# Side-chain replacements in a minibinder against a TonB-dependent receptor plug domain-containing protein

The target was a bacterial TonB-dependent receptor plug domain-containing protein, possibly represented here by a single domain.

Target sequence: MARRFRSPGVFQAATIGLACVMLLSSPHAAVTQRRTGAIAGRLVDHESHSPIRGAHIALLGTLRGVASDSEGRFARDSLSAGNYVLQVRAIGYVGASWVVQLAEGEVHTDVFELERLPVLLDPVAVERRPSFAEERRRDFERRRAAGRGYFLTEEQIARAGPRTLGDLFRSVPGVRMQCRGSTAGCRLRMARAPRECSPDFVVDGFPATYSTSLDMPTIGIIGIEVYRTLSETPLDFLRIGNQCGTIVIWTRSGPG

Starting minibinder: MKFYIKDGDKLVEIIQKGDRLIVNAIYRKPGSDKKTTDILYISLKSGFSPEQIQNIIELWLESL

The predicted pose of the binder on its target:
Amino acid sequence: MARRFRSPGVFQAATIGLACVMLLSSPHAAVTQRRTGAIAGRLVDHESHSPIRGAHIALLGTLRGVASDSEGRFARDSLSAGNYVLQVRAIGYVGASWVVQLAEGEVHTDVFELERLPVLLDPVAVERRPSFAEERRRDFERRRAAGRGYFLTEEQIARAGPRTLGDLFRSVPGVRMQCRGSTAGCRLRMARAPRECSPDFVVDGFPATYSTSLDMPTIGIIGIEVYRTLSETPLDFLRIGNQCGTIVIWTRSGPG
Amino acid sequence: MKFYIKDGDKLVEIIQKGDRLIVNAIYRKPGSDKKTTDILYISLKSGFSPEQIQNIIELWLESL
């Protein structure tokens, strides 16, 4: 029996260390709540062992992550016992994940090594690899040149000066906007699609249909691709049964 | 040992090196013709059953 279950007060040293407080006769059974654990560690470059700063560390199935500090350190606390997939992303590195099995109250500490993305080195000092942003821009321009769909370039968006995503689409041929009151109540439909059929949104390569609002500001949008029919839609965006159209949005802060 | 699984639009390469399972997912993000690689590491010392390993890999692939 626990000497102290849980109590406030001067004597109340909450007494997981109770055995050291006095001559106790009780087990730790007074702690009926589950103890929380943590996953912590350092991110390092596999080859150089230099710390990796500014990496994004998240647990699978959670929305929030943490960033590694200047020494490559990170911590996620307040974790129940269980199995976790630690997902790590860093610019210039292959995305990596680790399965971590966490006992009740355990602090799991490790050194996590990331592999650099392959580098196409040019001995000429002035040449460098394209960034993900440069690759996305080249892919955008290649699809635009192929002549399928309707494209809005960064220059066209800037010249038109739309305030919201909804304003931008008012000028797109073959797209209708149906509103109920405010712009927040607006939905898009391709003019040739079924009435109950809304297009899918893809933002920076990720499905975003339910997270995209037409009252969003257009600041940071660098390109838009509108595929009004299945026949216009490139295979990379094509899904079986996607008759409603596809809208692809590229932003300056896309994954990289 | 190495083998390959196709999971929708992803090619999955599974490699066992000693007591570690290395799972490479090779796929293409929408709108890019470039292949992306993500890696999952699983320790075989953890005692996972084959069914547990399959479930972990499937959940991880869905997260990509």
């Amino acid at each position: 029996m626990a000497r102290r279950f849980r109590s406030p007060g001067v004597f109340q040293a909450a007494t997981i260390g109770l055995a050291c407080v006095m001559l106790l006769s009780s087990p730790h059974a007074a702690v009926t709540q589950r103890r929380t654990g943590a996953i912590a560690g350092r991110l390092v470059d596999h080859e150089s062992h230099s710390p990796i700063r500014g990496a994004h560390i998240a647990l699978l199935g959670t929305l929030r992550g943490v960033a590694s500090d200047s020494e490559g350190r990170f911590a996620r606390d307040s974790l129940s016992a269980g199995n976790y997939v630690l997902q790590v992303r860093a610019i210039g590195y292959v995305g990596a994940s680790w399965v971590v099995q966490l006992a009740e109250g355990e602090v799991h500490t490790d050194v996590f090594e990331l592999e650099r993305l392959p580098v196409l080195l040019d001995p000429v000092a002035v040449e460098r690899r394209p960034s993900f942003a440069e690759e996305r821009r080249r892919d955008f321009e290649r699809r635009r040149a192929a002549g399928r769909g309707y494209f809005l370039t960064e220059e066209q968006i800037a010249r038109a000066g739309p305030r919201t995503l909804g304003d931008l689409f008012r000028s797109v041929p073959g797209v209708r906007m149906q509103c109920r009151g405010s712009t927040a109540g607006c939905r898009l439909r391709m003019a040739r699609a079924p009435r109950e059929c809304s297009p899918d949104f893809v933002v920076d390569g990720f499905p975003a249909t339910y997270s995209t609002s037409l009252d969003m500001p257009t600041i940071g949008i660098i390109g838009i691709e509108v595929y009004r029919t299945l026949s216009e839609t490139p295979l990379d965006f094509l899904r079986i049964g996607n008759q409603c159209g596809t809208i692809v949005i590229w932003t300056r802060s896309g994954p990289g | 040992m190495k083998f390959y699984i196709k999971d929708g639009d992803k090619l999955v390469e599974i490699i066992q090196k000693g007591d570690r399972l290395i799972v490479n997912a090779i796929y293409r993000k929408p709108g890019s013709d470039k292949k992306t690689t993500d890696i999952l590491y699983i320790s075989l010392k953890s005692g996972f059953s084959p069914e547990q390993i399959q479930n972990i890999i499937e959940l991880w692939l869905e997260s990509l």

All structures and outcomes below were computed rather than measured, and real binding may differ from these predictions.

1. The mutant K34A+I39M gave a large predicted loss against the starting design and was discarded. Binder Ile39, in strand 4, had rested against target Val94 and formed backbone hydrogen bonds with target Gly95 and Ser97, while Lys34 sat in a binder loop with no lasting contact. The mutant could not be placed reliably on the target, so its contacts were unknown. Methionine lacks the β-branching that suits isoleucine to a strand, but the loss could not be assigned to either replacement alone.

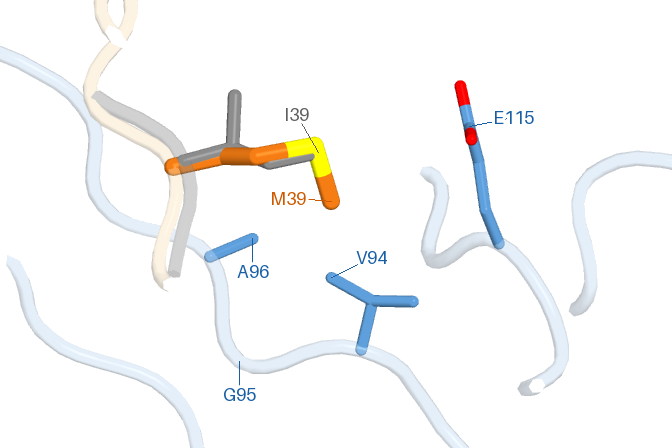
I39M, with the mutant overlaid on the earlier pose near target Val94, Gly95, Ala96 and Glu115; the old side chain is gray, the new one orange and the target residues blue. In every panel, a dashed line is a polar contact in that particular model; only those that persist from model to model count as bonds in the text.

2. D38E left predicted binding about the same, and the starting design was retained. In binder strand 4, both aspartate and glutamate formed a salt bridge with target Arg89. The longer glutamate also lay against target Gly95, and the binder shifted. Either acid apparently served the arginine, and the extra reach brought no net benefit.

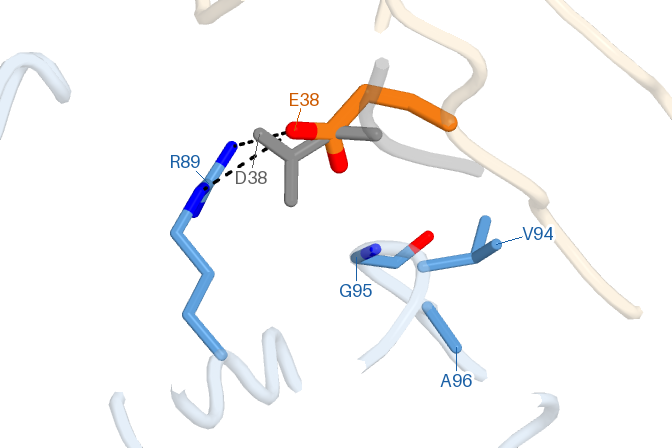
D38E beside target Arg89, Val94, Gly95 and Ala96.

3. D9T+P50K was predicted to boost binding and became the best design so far. Neither binder position, 9 in a loop or 50 in the helix, held a steady contact with the target before or after, although the binder settled into a shifted position. Direct contacts therefore did not explain the gain. Removing a proline or altering surface charge can act indirectly, but the two replacements were not tested separately.

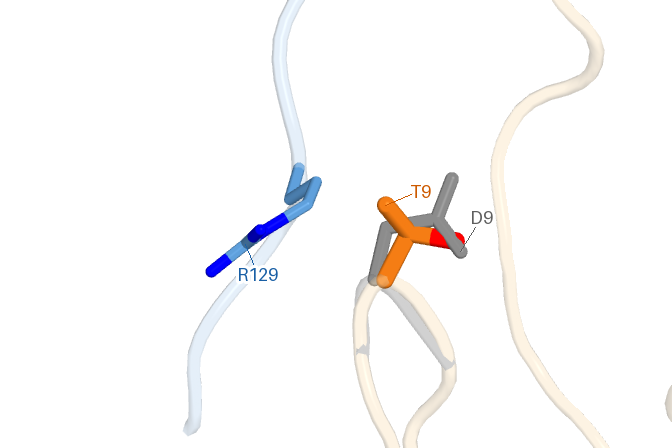
D9T near target Arg129, with the previous binder overlaid on the new pose.

4. For G31Y+Y41L, the predicted effect was negative, and neither replacement was kept. Binder loop position 31 made no steady contact as glycine or tyrosine. In binder strand 4, Leu41 preserved the backbone hydrogen bonds of Tyr41 to target Ser97 and Val99 and still lay against target Trp98. The binder moved, and its Thr37 gained a backbone hydrogen bond to target Gly95. Leucine may have matched the flat tryptophan ring less well than tyrosine did, though losing a flexible loop glycine could also have mattered.

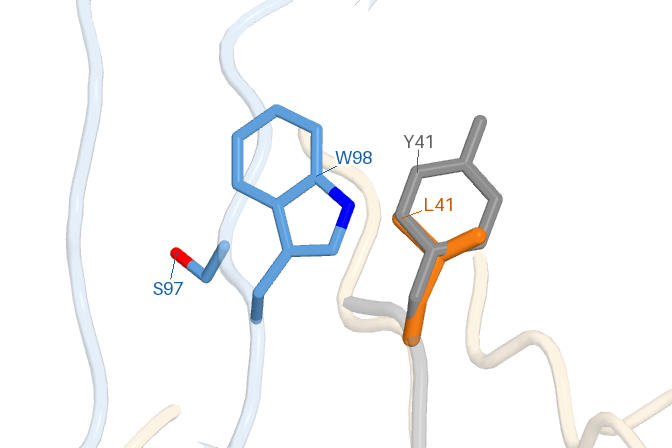
Y41L beside target Ser97 and Trp98, with the previous binder overlaid on the new pose.

5. D33K+I56T was predicted to destabilize the complex and was set aside. The charge reversal at binder position 33 fell in a loop and made no lasting contact with the target. Ile56, in the binder helix, had packed against target Val99, whereas the smaller, more polar threonine only grazed target Val85 and Val99. Binder Leu11 also lost its contact with target Phe132. Poorer coverage of the hydrophobic Val99 was a plausible cause, although I56T was not examined alone.

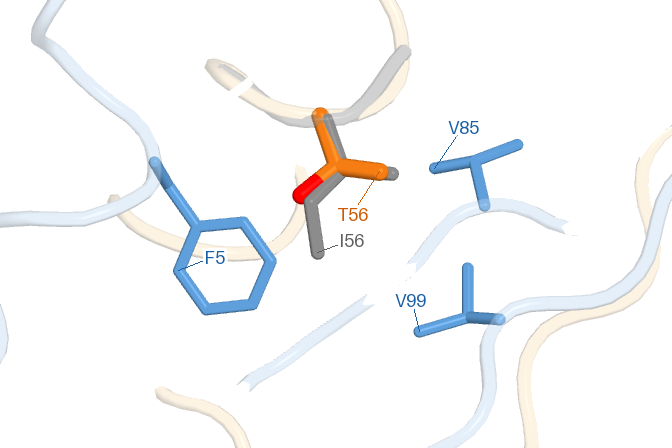
I56T near target Phe5, Val85 and Val99, with the previous binder overlaid on the new pose.

6. T37Q produced a predicted gain and joined D9T+P50K in the best design so far. Both threonine and glutamine at this position in binder strand 4 leaned on target Val94. Elsewhere, Ser63 of the binder helix recovered a contact with target Leu60 that had been present at the start. The benefit belonged to this single replacement, but the local contact did not explain it; a subtle improvement in overall fit was one possibility.

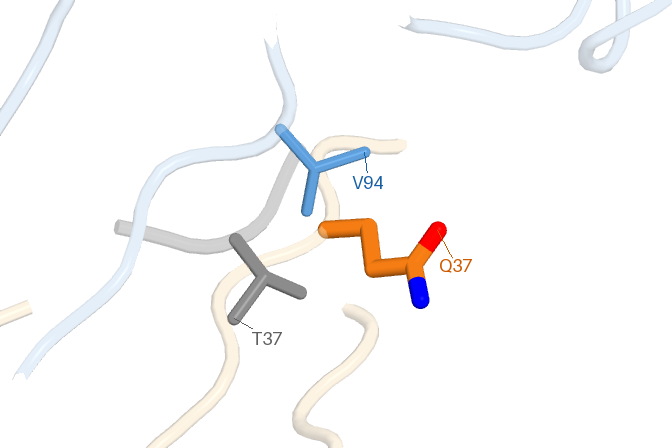
T37Q beside target Val94.

7. I39M+K50Q was predicted to diminish binding and was not carried forward. Binder Met39 kept the packing against target Val94 and the backbone hydrogen bonds to target Gly95 and Ser97, while binder helix position 50 still had no steady partner. As the binder shifted, its Arg28 gained a salt bridge to target Glu135 and its Gln37 a backbone hydrogen bond to target Gly95. These added contacts did not account for a loss. Both mutants containing I39M had fared poorly, which suggested a preference for isoleucine, although each carried a second replacement.

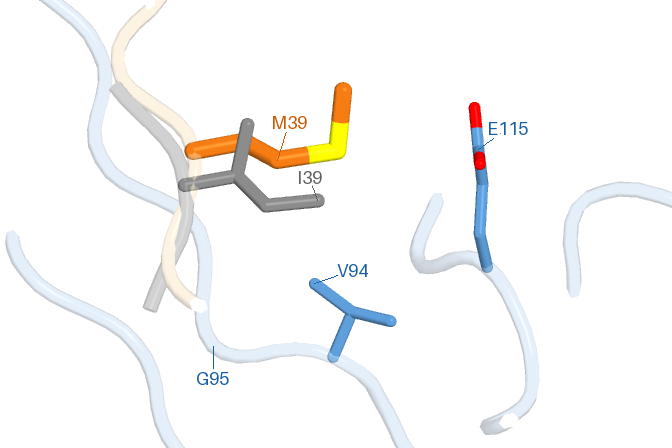
I39M beside target Val94, Gly95 and Glu115.

8. K35I+W60S brought a large predicted loss and was rejected. Binder Lys35, in a loop, had only brushed target Arg129 and Phe132, and isoleucine retained just the faint contact with Phe132. Trp60, in the binder helix, had both packed against target Ser97 and hydrogen-bonded to it. Serine did neither, scarcely reaching target Leu60 and Val85, and the binder adopted a different pose. Removal of the bulky indole ring seemed the likelier cause, but this pair could not establish that.

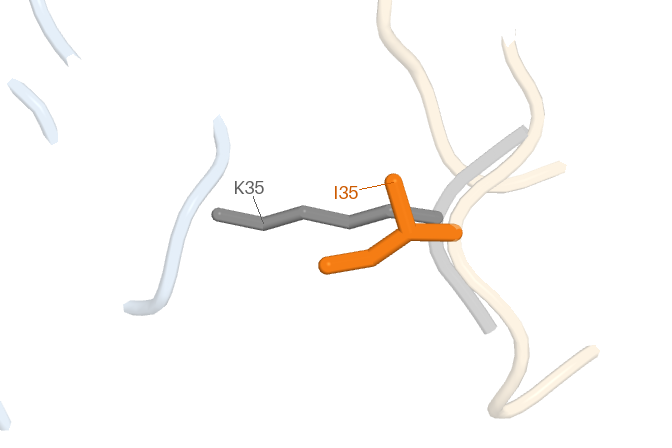
K35I, with the previous binder overlaid on the new pose and no target residue near enough to draw.

9. The predicted effect of D7E+I39N was negative, so the best design so far stood. Binder loop residue Asp7 had lightly touched target Pro255, and glutamate made no steady contact. In a shifted pose, binder Asn39 maintained the backbone hydrogen bonds to target Gly95 and Ser97 but no longer packed against target Val94. The strand pairing thus survived without its side-chain support. A polar amide was probably a poor neighbor for valine, though a contribution from D7E could not be excluded.

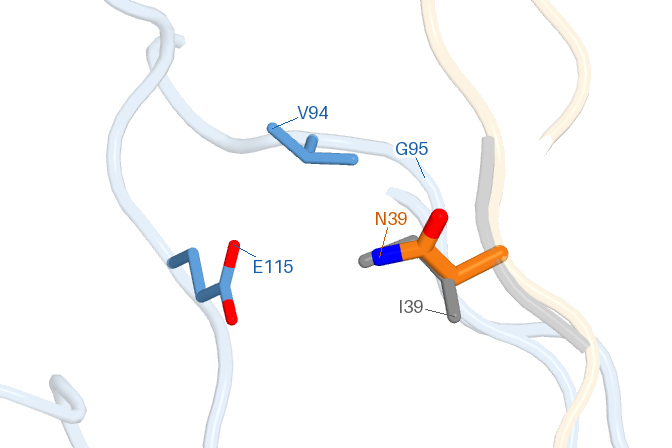
I39N near target Val94, Gly95 and Glu115, with the previous binder overlaid on the new pose.

10. K34R+Y41Q was predicted to diminish binding and was dropped. Binder Arg34 made a glancing contact with target Leu120, where lysine had had no steady partner. Binder Gln41 retained the backbone hydrogen bonds to target Ser97 and Val99 and the contact with target Trp98. The binder moved, bringing its Tyr4 against target Pro207 and its Leu11 against target Phe206, while its Gln37 formed a backbone hydrogen bond with target Gly95. As in mutant 4, new contacts did not rescue a design lacking the aromatic ring at position 41.

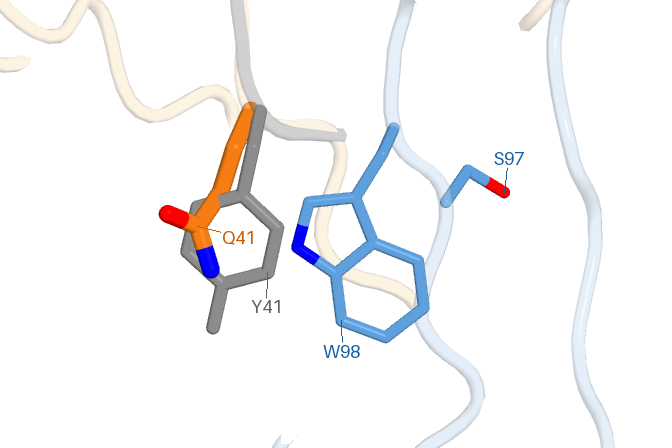
Y41Q beside target Ser97 and Trp98, with the previous binder overlaid on the new pose.

11. Y41L alone resulted in a predicted loss, and tyrosine was retained. Leucine again preserved the backbone pairing with target Ser97 and Val99 and the contact with target Trp98. In the shifted complex, binder Gln37 gained a backbone hydrogen bond to target Gly95 and binder Ile39 met target Ala96, but binder Ser63 no longer packed against target Leu60. Y41L was therefore unfavorable even without G31Y. Together with the glutamine mutant, this suggested that target Trp98 was better served by a broad aromatic ring than by an aliphatic or amide side chain.

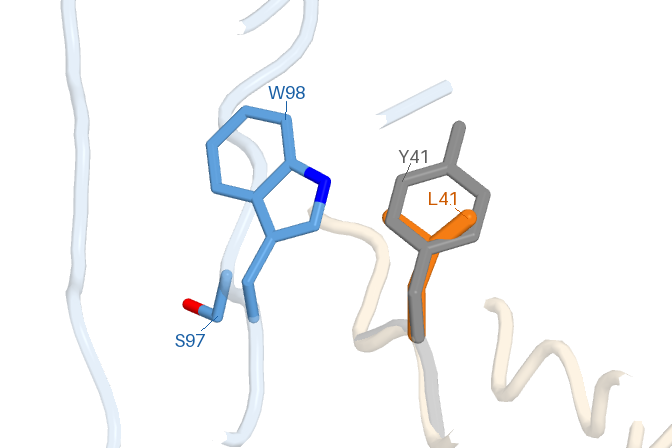
Y41L next to target Ser97 and Trp98, with the previous binder overlaid on the new pose.

12. I5S+S46Y was predicted to stabilize the complex, and both loop replacements entered the best design so far. Binder Ser46 had scarcely reached target Gln101, whereas tyrosine packed against target Val100 and Gln101 and hydrogen-bonded to the backbone of the latter. Binder Ile5 had made no steady contact, and serine only skimmed target Phe206. Packing was lost between binder Phe48 and target Gln101, and between binder Ser63 and target Leu60. Tyrosine, offering both a large surface and hydrogen bonding, was the more likely source of the gain, although it was not tested without I5S.

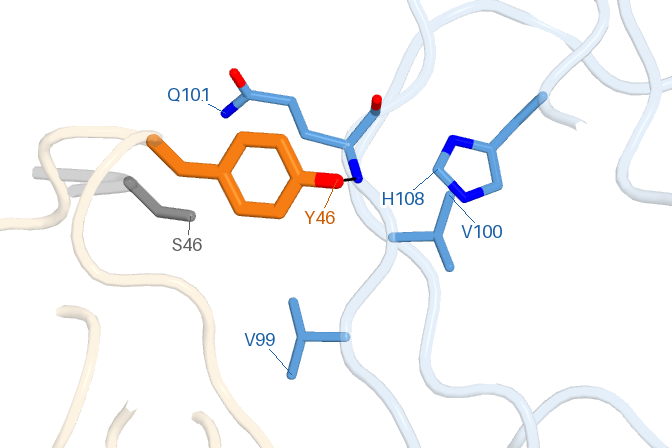
S46Y beside target Val99, Val100, Gln101 and His108.

13. With L11I, the predicted effect was essentially neutral, and leucine was kept. Leu11, in binder strand 2, had made marginal contact with target Phe132, and isoleucine had no steady partner. The binder shifted so that its Met1 met target Phe237, its Lys2 met target Phe132 and its Lys50 hydrogen-bonded to the backbone of target Ser231. These additions gave no evident net advantage.

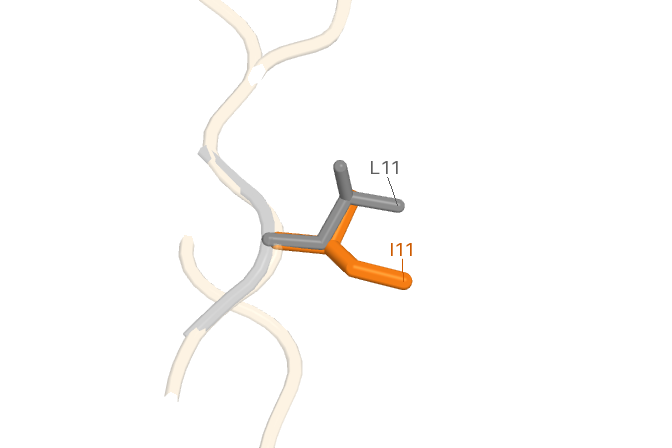
L11I, with the previous binder overlaid on the new pose and no target residue near enough to draw.

14. F48Q was predicted to destabilize the complex greatly and was discarded. Binder Phe48, in the loop before the helix, had lain against target Asn83 and Val99, while glutamine held no lasting contact. The binder shifted, and its Tyr46 lost both its packing against target Val100 and its hydrogen bond to the target Gln101 backbone. The phenyl ring thus appeared to do two jobs, covering a hydrophobic spot on the target and positioning the nearby tyrosine.

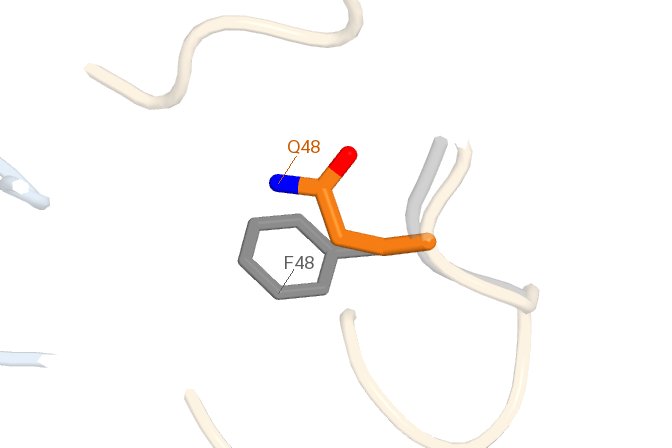
F48Q, with the previous binder overlaid on the new pose and no target residue close enough to show.

15. W60S alone had a negative predicted effect and was not adopted. The binder helix again lost the packing and hydrogen bond between its Trp60 and target Ser97. Serine only grazed target Leu60, and the binder moved, presumably because so small a side chain could not fill the space left by the indole. The loss was milder than in mutant 8, but that mutant both included K35I and lacked I5S+S46Y, so the difference could not be traced to one cause.

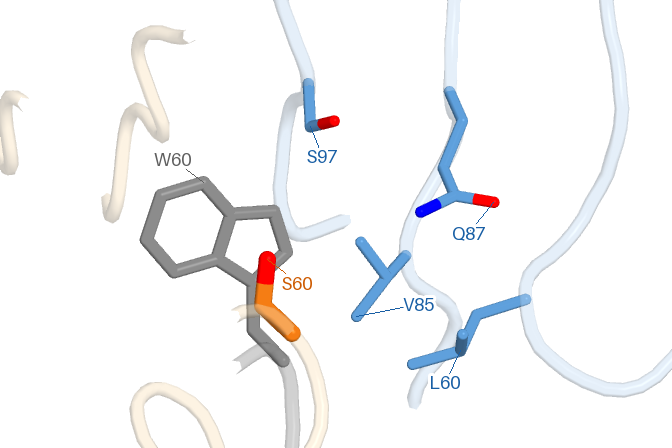
W60S near target Leu60, Val85, Gln87 and Ser97.

The best design overall was mutant 12, which differed from the start by I5S+D9T+T37Q+S46Y+P50K. It showed a large predicted gain over the starting design, and its interface was modelled with confidence.

Final minibinder: MKFYSKDGTKLVEIIQKGDRLIVNAIYRKPGSDKKTQDILYISLKYGFSKEQIQNIIELWLESL

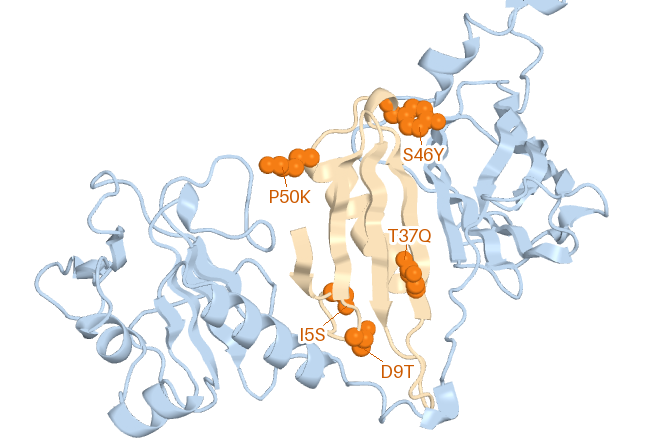
The whole final complex, with the target pale blue, the binder pale orange and the side chains that differ from the start as orange spheres.

The predictions favored a binder whose strand 4 paired, through the backbone of residues 39 and 41, with target Gly95, Ser97 and Val99. Along that binder strand, they favored glutamine over threonine at 37 and isoleucine at 39, both against target Val94, and the aromatic Tyr41 against target Trp98. Either acid at binder position 38 suited target Arg89.

Beyond the strand, the predictions favored large side chains: binder Phe48 and probably Ile56 over target Val99, binder Trp60 on target Ser97, and probably binder Tyr46 on target Val100 and Gln101. They argued against small or polar residues at binder positions 48, 56 and 60, methionine or asparagine at 39, and loss of the ring at 41, with the evidence at 39 and 56 coming only from paired replacements. Extra contacts gained elsewhere as the binder shifted did not make up for losing these central side chains.